The target is the archaeal 30S ribosomal protein S17.

Target sequence: MRGQILEGTVVSDKAERTVTVERSFYKFIRKYERYEKRKSKIKAHKPDCIEVRVGDTVKIAECRPLSKTKNFVVVEVKGEE

Starting minibinder: GPFSPEMLESLRDNAEVAFEEFLESPEYPVKTKENLLEFFDDYYGDVFSPDRSEQIREFLIEIFDEANQ

The predicted pose of the binder on its target:
């Protein structure tokens, strides 16, 4: 299901109950005829029951709007078995 | 069914943020509607579900047209 579950790295946790998650992708740059790494940032809700810190790799799930431009929620911190 | 008013407001908010990011992007110095949609598809095309992405694109077109009356 495209665009509903994403994975990325937490780069900020400054806002209340909110993390900024960064994901990387490669874009073909026609001028230089090569792929270059690009990043996008997604705001996600940090639920009280999940401890999330800057540097963590997380899965975020698309949800109903929680605030302006916050449409994702952290559902998992990666690195657990 | 169609998106709720709350969802439409949120999708328009996301379109506004993407539009501002596009305007600030040095990658697209020529600010055409085609470049705006390419920017959105590159950076956000696999982020939102397909139906939400399509609605955001519709809002982006509307915002672009309003800005360039």
């Amino acid at each position: 299901m495209r665009g509903q579950i994403l994975e990325g790295t937490v780069v900020s946790d400054k806002a209340e109950r909110t993390v900024t998650v960064e994901r990387s992708f490669y874009k073909f740059i026609r001028k230089y005829e090569r792929y270059e790494k690009r990043k996008s940032k997604i705001k996600a809700h940090k639920p009280d029951c999940i401890e999330v810190r800057v540097g963590d790799t997380v899965k975020i799930a698309e949800c109903r709007p929680l605030s302006k431009t916050k449409n994702f929620v952290v559902v998992e911190v990666k690195g657990e078995e | 069914g169609p998106f709720s008013p709350e969802m439409l407001e949120s999708l328009r908010d996301n379109a506004e943020v993407a539009f501002e990011e596009f305007l600030e992007s040095p990658e697209y110095p020529v600010k055409t509607k085609e470049n705006l949609l390419e920017f959105f598809d590159d950076y956000y095309g696999d982020v939102f579900s397909p139906d939400r992405s399509e609605q955001i694109r519709e809002f982006l077109i509307e915002i672009f047209d309003e800005a360039n009356q």

All structures and binding effects here are computed, not measured, and reflect how a prediction model judges the interface.

## Round 1

Q: If we swap in V47M, is the binder predicted to hold the target any differently?

A: Yes, it loses hold in the prediction. In a binder loop, Val47 rests against the target's Leu6, Arg23, Ile42 and Phe72. Methionine keeps the hydrophobic partners but loses Arg23, while the binder's Phe48 gains contacts with the target's Gln4 and Glu62. The patch may suit a compact side chain better. The starting design remains the reference.

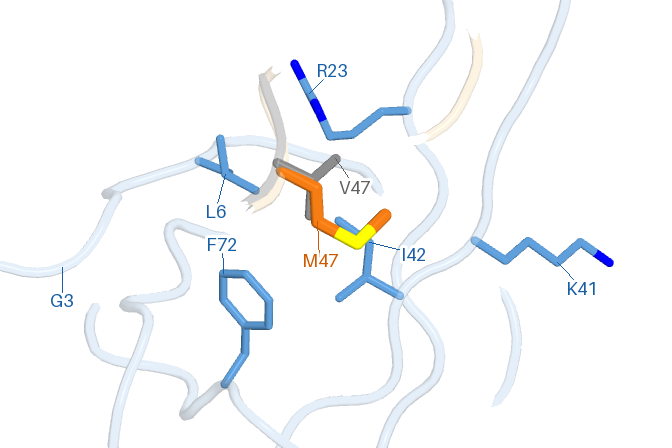
V47M near the target's Leu6, Arg23, Ile42 and Phe72, with the old side chain gray, the new one orange and target residues blue. The close-ups each come from a single predicted structure, whose polar contacts are dashed; the text counts only contacts that most of the models share.

## Round 2

Q: Imagine a binder differing from the reference only by Y44R+S49E. How would its predicted affinity compare?

A: It is far lower, and the model cannot place the binder reliably. In the reference, Tyr44 on binder helix 2 grazes the target's Lys41, and the loop residue Ser49 hydrogen-bonds to the target's Glu62. Each swap could bring like charges together, but their effects cannot be separated.

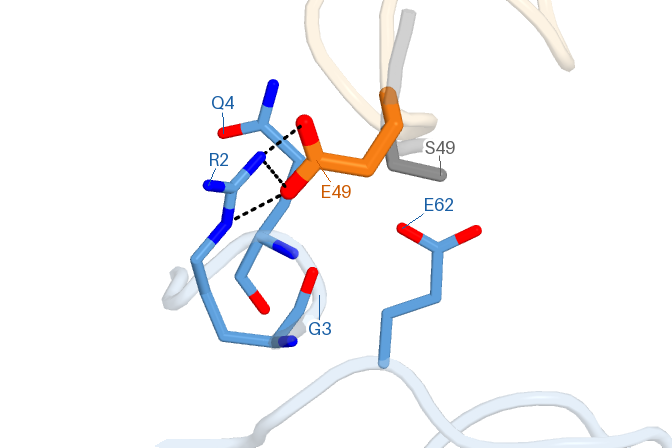
S49E with the target's Arg2, Gly3, Gln4 and Glu62.

## Round 3

Q: Is Y43E predicted to strengthen or weaken binding?

A: It is predicted to weaken it greatly, leaving no dependable pose. Tyr43, on binder helix 2, lies against the target's Phe25 and Arg38 and hydrogen-bonds to that arginine. Glutamate could pair with arginine, but probably cannot replace the ring's broad packing surface.

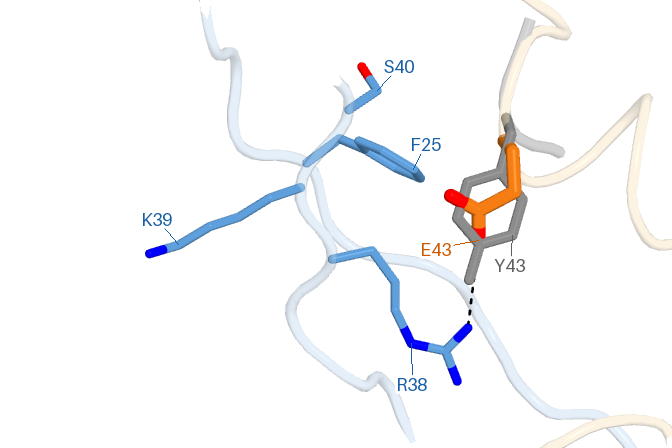
Y43E with the target's Phe25, Arg38, Lys39 and Ser40.

## Round 4

Q: What does S49Y do to predicted binding?

A: It enhances it. Binder residue 49 gives up its side-chain hydrogen bond to the target's Glu62 but keeps the backbone one. The new ring lies across the target's Met1, Gly3, Glu62, Arg64 and Pro65, and hydrogen-bonds to the Gly3 backbone.

The pose also shifts: binder helix 1 leaves the target's Pro65 and makes new contacts with Thr69 and Lys70. The gain could come from the ring, the repositioning or both. This variant becomes the reference.

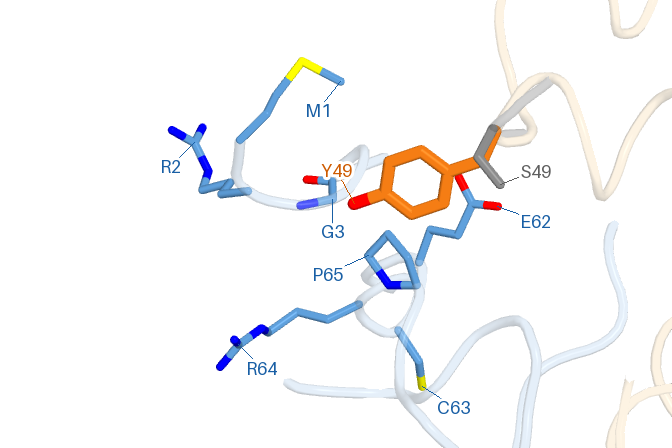
S49Y with the target's Met1, Gly3, Glu62, Arg64 and Pro65, the old binder laid onto the new pose.

## Round 5

Q: With N14I swapped in, does the predicted hold change?

A: Yes, the modelled hold drops sharply, and the binder's placement becomes uncertain. In the shifted pose, Asn14 on binder helix 1 touches the target's Lys43 and hydrogen-bonds to its backbone. Isoleucine has no polar side-chain group to make that bond, which may explain the loss.

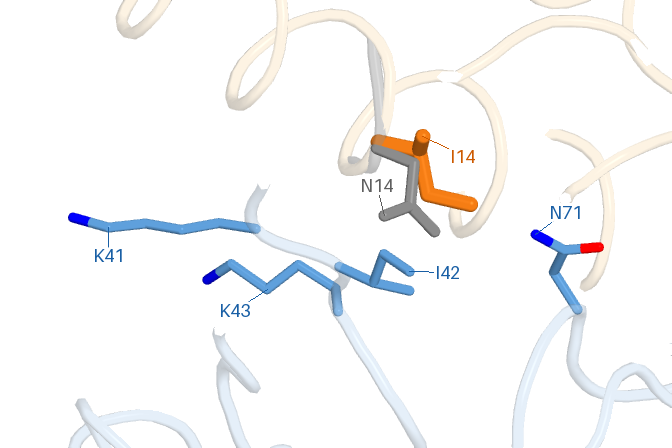
N14I laid onto the earlier pose, near the target's Lys41, Ile42, Lys43 and Asn71.

## Round 6

Q: Picture the reference with E21Q+E27D. How would its computed affinity compare?

A: It comes out higher. On binder helix 1, Glu21 sits close to the target's Glu22, a like charge. Glutamine removes that pairing while still touching the target's Ser40 and Lys41 and bonding to the Lys41 backbone. In a binder loop, Asp27 keeps the salt bridges that Glu27 makes to the target's Lys27 and Arg38.

Elsewhere, the binder's Ser10 reaches the target's Lys70, and its Tyr43 backbone bonds to the target's Ser40. Relief of repulsion is a plausible cause, though neither swap is tested alone. Both are carried forward.

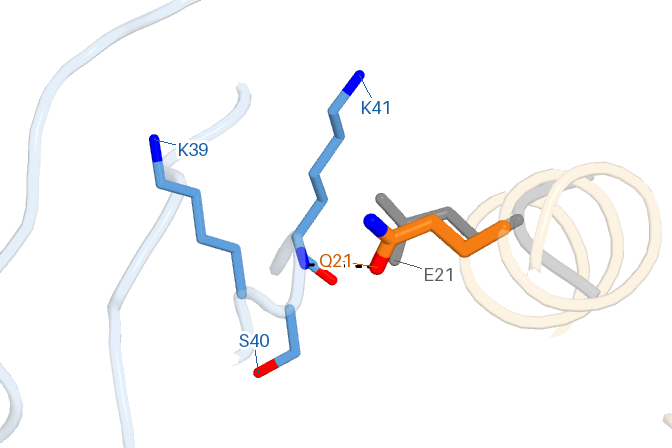
E21Q with the target's Lys39, Ser40 and Lys41.

## Round 7

Q: Should Q21L strengthen or weaken binding, according to the model?

A: It is predicted to weaken it severely, with no convincing complex. Leucine is uncharged like the binder's Gln21, but cannot form its hydrogen bond to the backbone of the target's Lys41. Neutrality alone seems insufficient here.

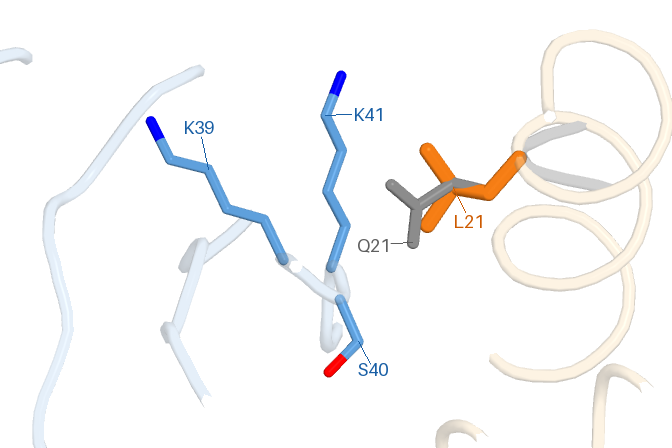
Q21L laid onto the earlier pose, near the target's Lys39, Ser40 and Lys41.

## Round 8

Q: How does Q21R affect modelled binding?

A: It badly impairs it, and the binder finds no reliable position. Arginine at binder position 21 might pair with the target's Glu22, but it also brings bulk and positive charge toward the target's Lys39 and Lys41. A mid-sized polar group appears to suit this strand better.

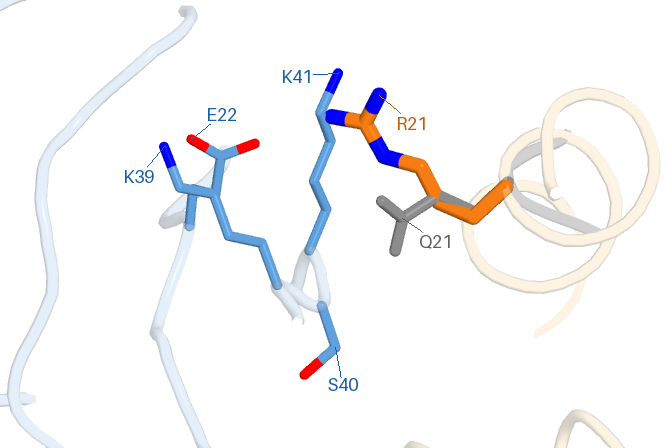
Q21R laid onto the earlier pose, near the target's Glu22, Lys39, Ser40 and Lys41.

## Round 9

Q: If we swap in V47I, is the binder expected to hold on any differently?

A: Yes, its expected hold is much weaker, and the pose is unresolved. The binder's Val47 now nestles against the target's Leu6, Ile42 and Phe72, and isoleucine adds just one carbon. Together with methionine's result, this suggests little spare room, although the contacts do not explain why isoleucine costs so much.

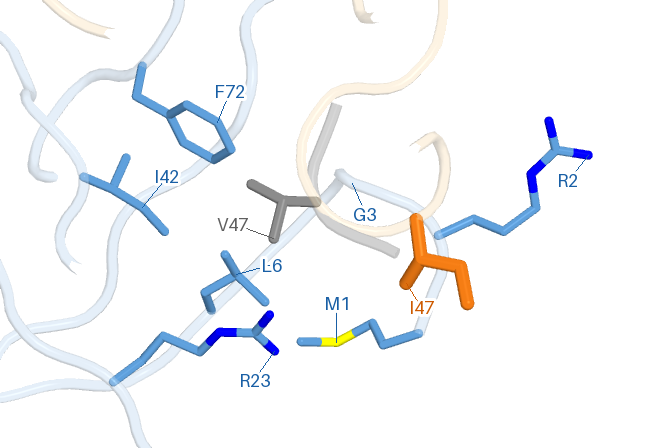
V47I laid onto the earlier pose, near the target's Leu6, Arg23, Ile42 and Phe72.

## Round 10

Q: Suppose F48Y is the only change. How would predicted affinity compare with the reference?

A: It is much lower, with no trustworthy placement. Phe48, in the same binder loop as Val47, presses against the target's Asn71 and Phe72. Tyrosine's added hydroxyl may crowd this site or be buried without a partner.

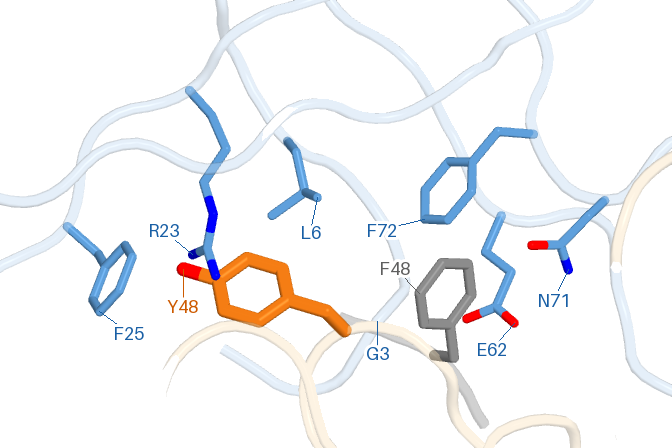
F48Y laid onto the earlier pose, near the target's Leu6, Glu62, Asn71 and Phe72.

## Round 11

Q: Does the prediction for L11I+V47R show stronger or weaker binding?

A: It shows far weaker binding and no settled pose. Leu11, on binder helix 1, touches the target's Asn71, and isoleucine changes its branching. Arginine at binder position 47 aims a long, charged chain at the target's Leu6, Ile42 and Phe72. That looks unfavorable given the other swaps there, but either change could contribute.

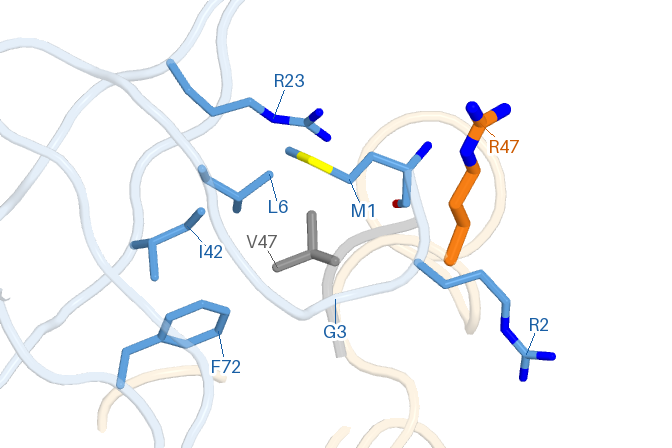
V47R laid onto the earlier pose, near the target's Leu6, Arg23, Ile42 and Phe72.

## Round 12

Q: What effect does N14W+P50W have on computed binding?

A: It impairs it heavily. Binder residue 14 loses the target's Lys43 and its backbone hydrogen bond, instead touching Thr69 and bonding to Asn71. The pose shifts, returning the binder's Met7 and Ser10 to the target's Pro65, as in the starting design.

Position 50, on binder helix 3, makes no lasting target contact with either side chain. The bulky Trp14 may displace helix 1, but losing the proline could also matter.

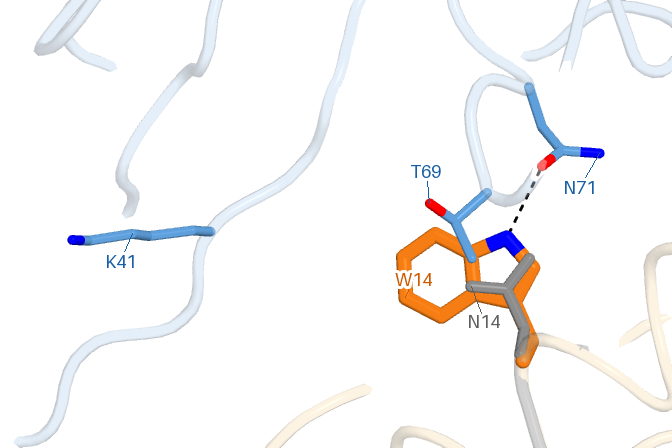
N14W with the target's Lys41, Thr69 and Asn71, the old binder laid onto the new pose.

## Round 13

Q: With Y44H swapped in, is the modelled grip any different?

A: Yes, the modelled grip is far weaker. The binder's Tyr44 now lies along the target's Ser40 and Lys41 and hydrogen-bonds to the Lys41 backbone. Histidine only brushes the target's Ser40 and Ile42, so it probably lacks the reach. Other contacts go too, including the salt bridge from the binder's Asp27 to the target's Lys27.

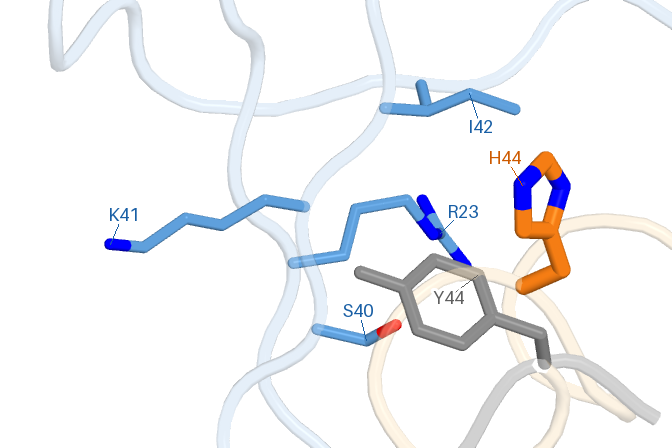
Y44H with the target's Arg23, Ser40, Lys41 and Ile42.

## Round 14

Q: Imagine the reference carrying R52N. What happens to its predicted affinity?

A: It rises. Arg52, on binder helix 3, forms a salt bridge with the target's Glu62 and bonds to the backbone of Cys63 and Arg64. Asparagine hydrogen-bonds to Glu62, keeps the Cys63 bond and rests against the target's Pro65.

The binder's Asn14, Phe48 and Tyr49 gain contacts with the target's Asn71, Glu62 and Cys63, respectively, while its Asp27 loses the target's Lys27. The shorter side chain may allow a closer fit that outweighs the lost salt bridges. This is the new reference.

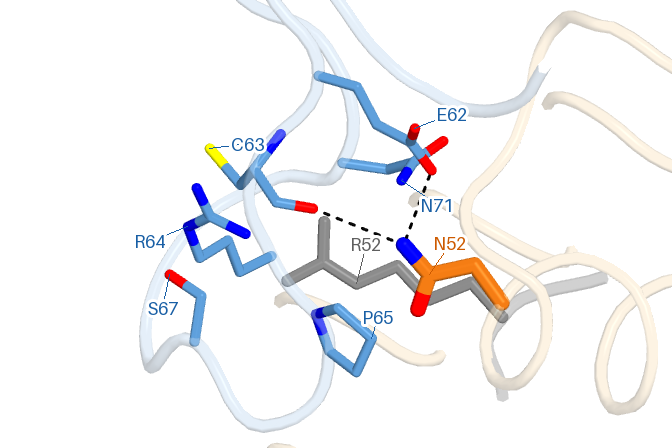
R52N with the target's Glu62, Cys63, Arg64 and Pro65.

## Round 15

Q: Is E9Q expected to strengthen or weaken binding?

A: It is expected to weaken it greatly, and the binder's position becomes doubtful. Glu9, on binder helix 1, only skims the target's Lys70, so direct contacts do not explain the drop. Its negative charge might help attract this lysine-rich surface.

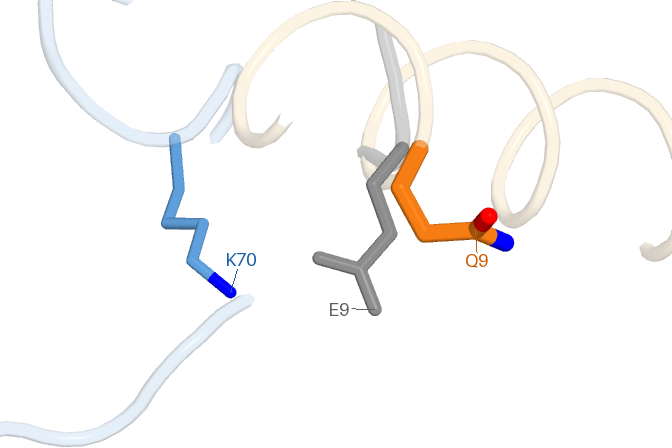
E9Q laid onto the earlier pose, near the target's Lys70.

## Round 16

Q: What does D42E do to binding in the model?

A: It sharply impairs modelled binding, leaving no credible pose. Asp42, on binder helix 2, touches the target's Lys27 and forms a salt bridge with it. Glutamate keeps the charge but extends it by one carbon, so the geometry of this pair may matter.

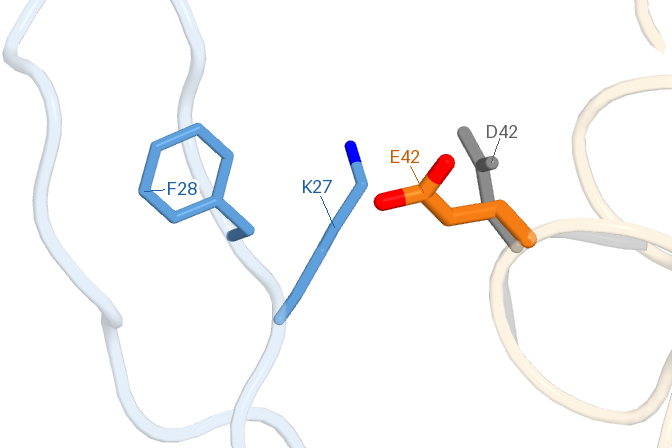
D42E laid onto the earlier pose, near the target's Lys27 and Phe28.

## Round 17

Q: If we swap in E9D+N14Q, does the predicted hold differ?

A: Yes, the binder is predicted to lose hold. Its Asp9 stays negative but loses the faint contact with the target's Lys70. Its Gln14 retains asparagine's hydrogen bonds to the target's Lys43 backbone and Asn71. With so little changed, the contacts offer no clear explanation, and neither swap can be singled out.

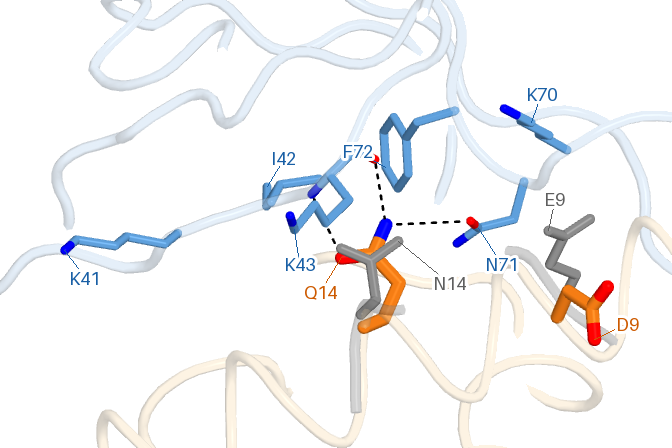
N14Q and E9D with the target's Lys43, Lys70 and Asn71.

## Round 18

Q: Consider the reference with only Y49S changed. How would its computed affinity compare?

A: It is roughly unchanged. Binder residue 49 loses the ring's packing on the target's Gly3 and Glu62 through Pro65. Serine keeps the backbone bond to Glu62 and restores the side-chain one.

The binder's Ser4 and Met7 pick up the target's Pro65, and its Asp27 regains the target's Lys27, perhaps compensating. Tyrosine's earlier advantage therefore seems to depend on the surrounding design. The reference keeps Tyr49.

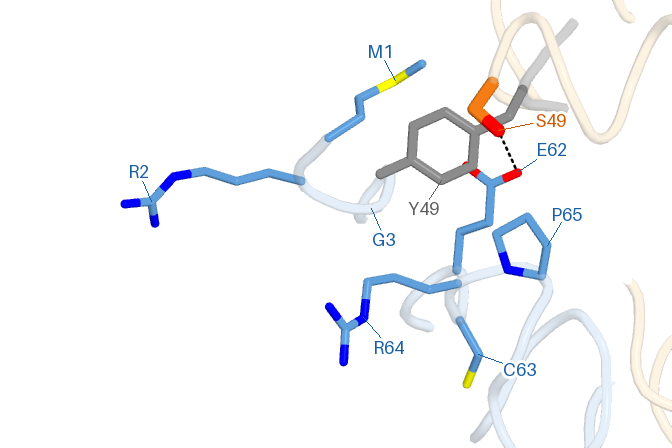
Y49S with the target's Gly3, Glu62, Cys63, Arg64 and Pro65.

## What the predictions favor

The best design comes from round 14 and carries E21Q+E27D+S49Y+R52N. It is predicted to bind far better than the start, with a confidently modelled interface.

Final sequence: GPFSPEMLESLRDNAEVAFEQFLESPDYPVKTKENLLEFFDDYYGDVFYPDNSEQIREFLIEIFDEANQ

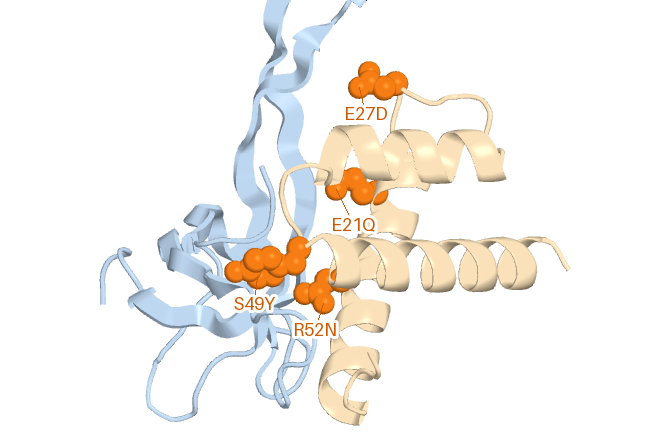
The final complex, target pale blue and binder pale orange, with side chains that differ from the start as orange spheres.

The predictions favor closely fitted packing groups on the binder: a compact Val47 against the target's Ile42 and Phe72, Phe48 against Asn71 and Phe72, and Tyr43 against Phe25 and Arg38.

Exposed target backbone appears to want polar partners of the right length. The binder's Asn14 meets the target's Lys43, its Gln21 and Tyr44 meet Lys41, and its Asn52 meets Cys63 as well as the Glu62 side chain. Binder position 49 bonds to Glu62 through its own backbone and, in the final setting, accepts tyrosine or serine.

The binder's acidic Asp27 and Asp42 complement the target's Arg38 and Lys27, and Glu9 is best kept despite its slight contact. The predictions disfavor larger residues at binder positions 42, 47 and 48, replacing the tyrosines at 43 and 44, hydrophobic residues at 14 or 21, and arginine at 21.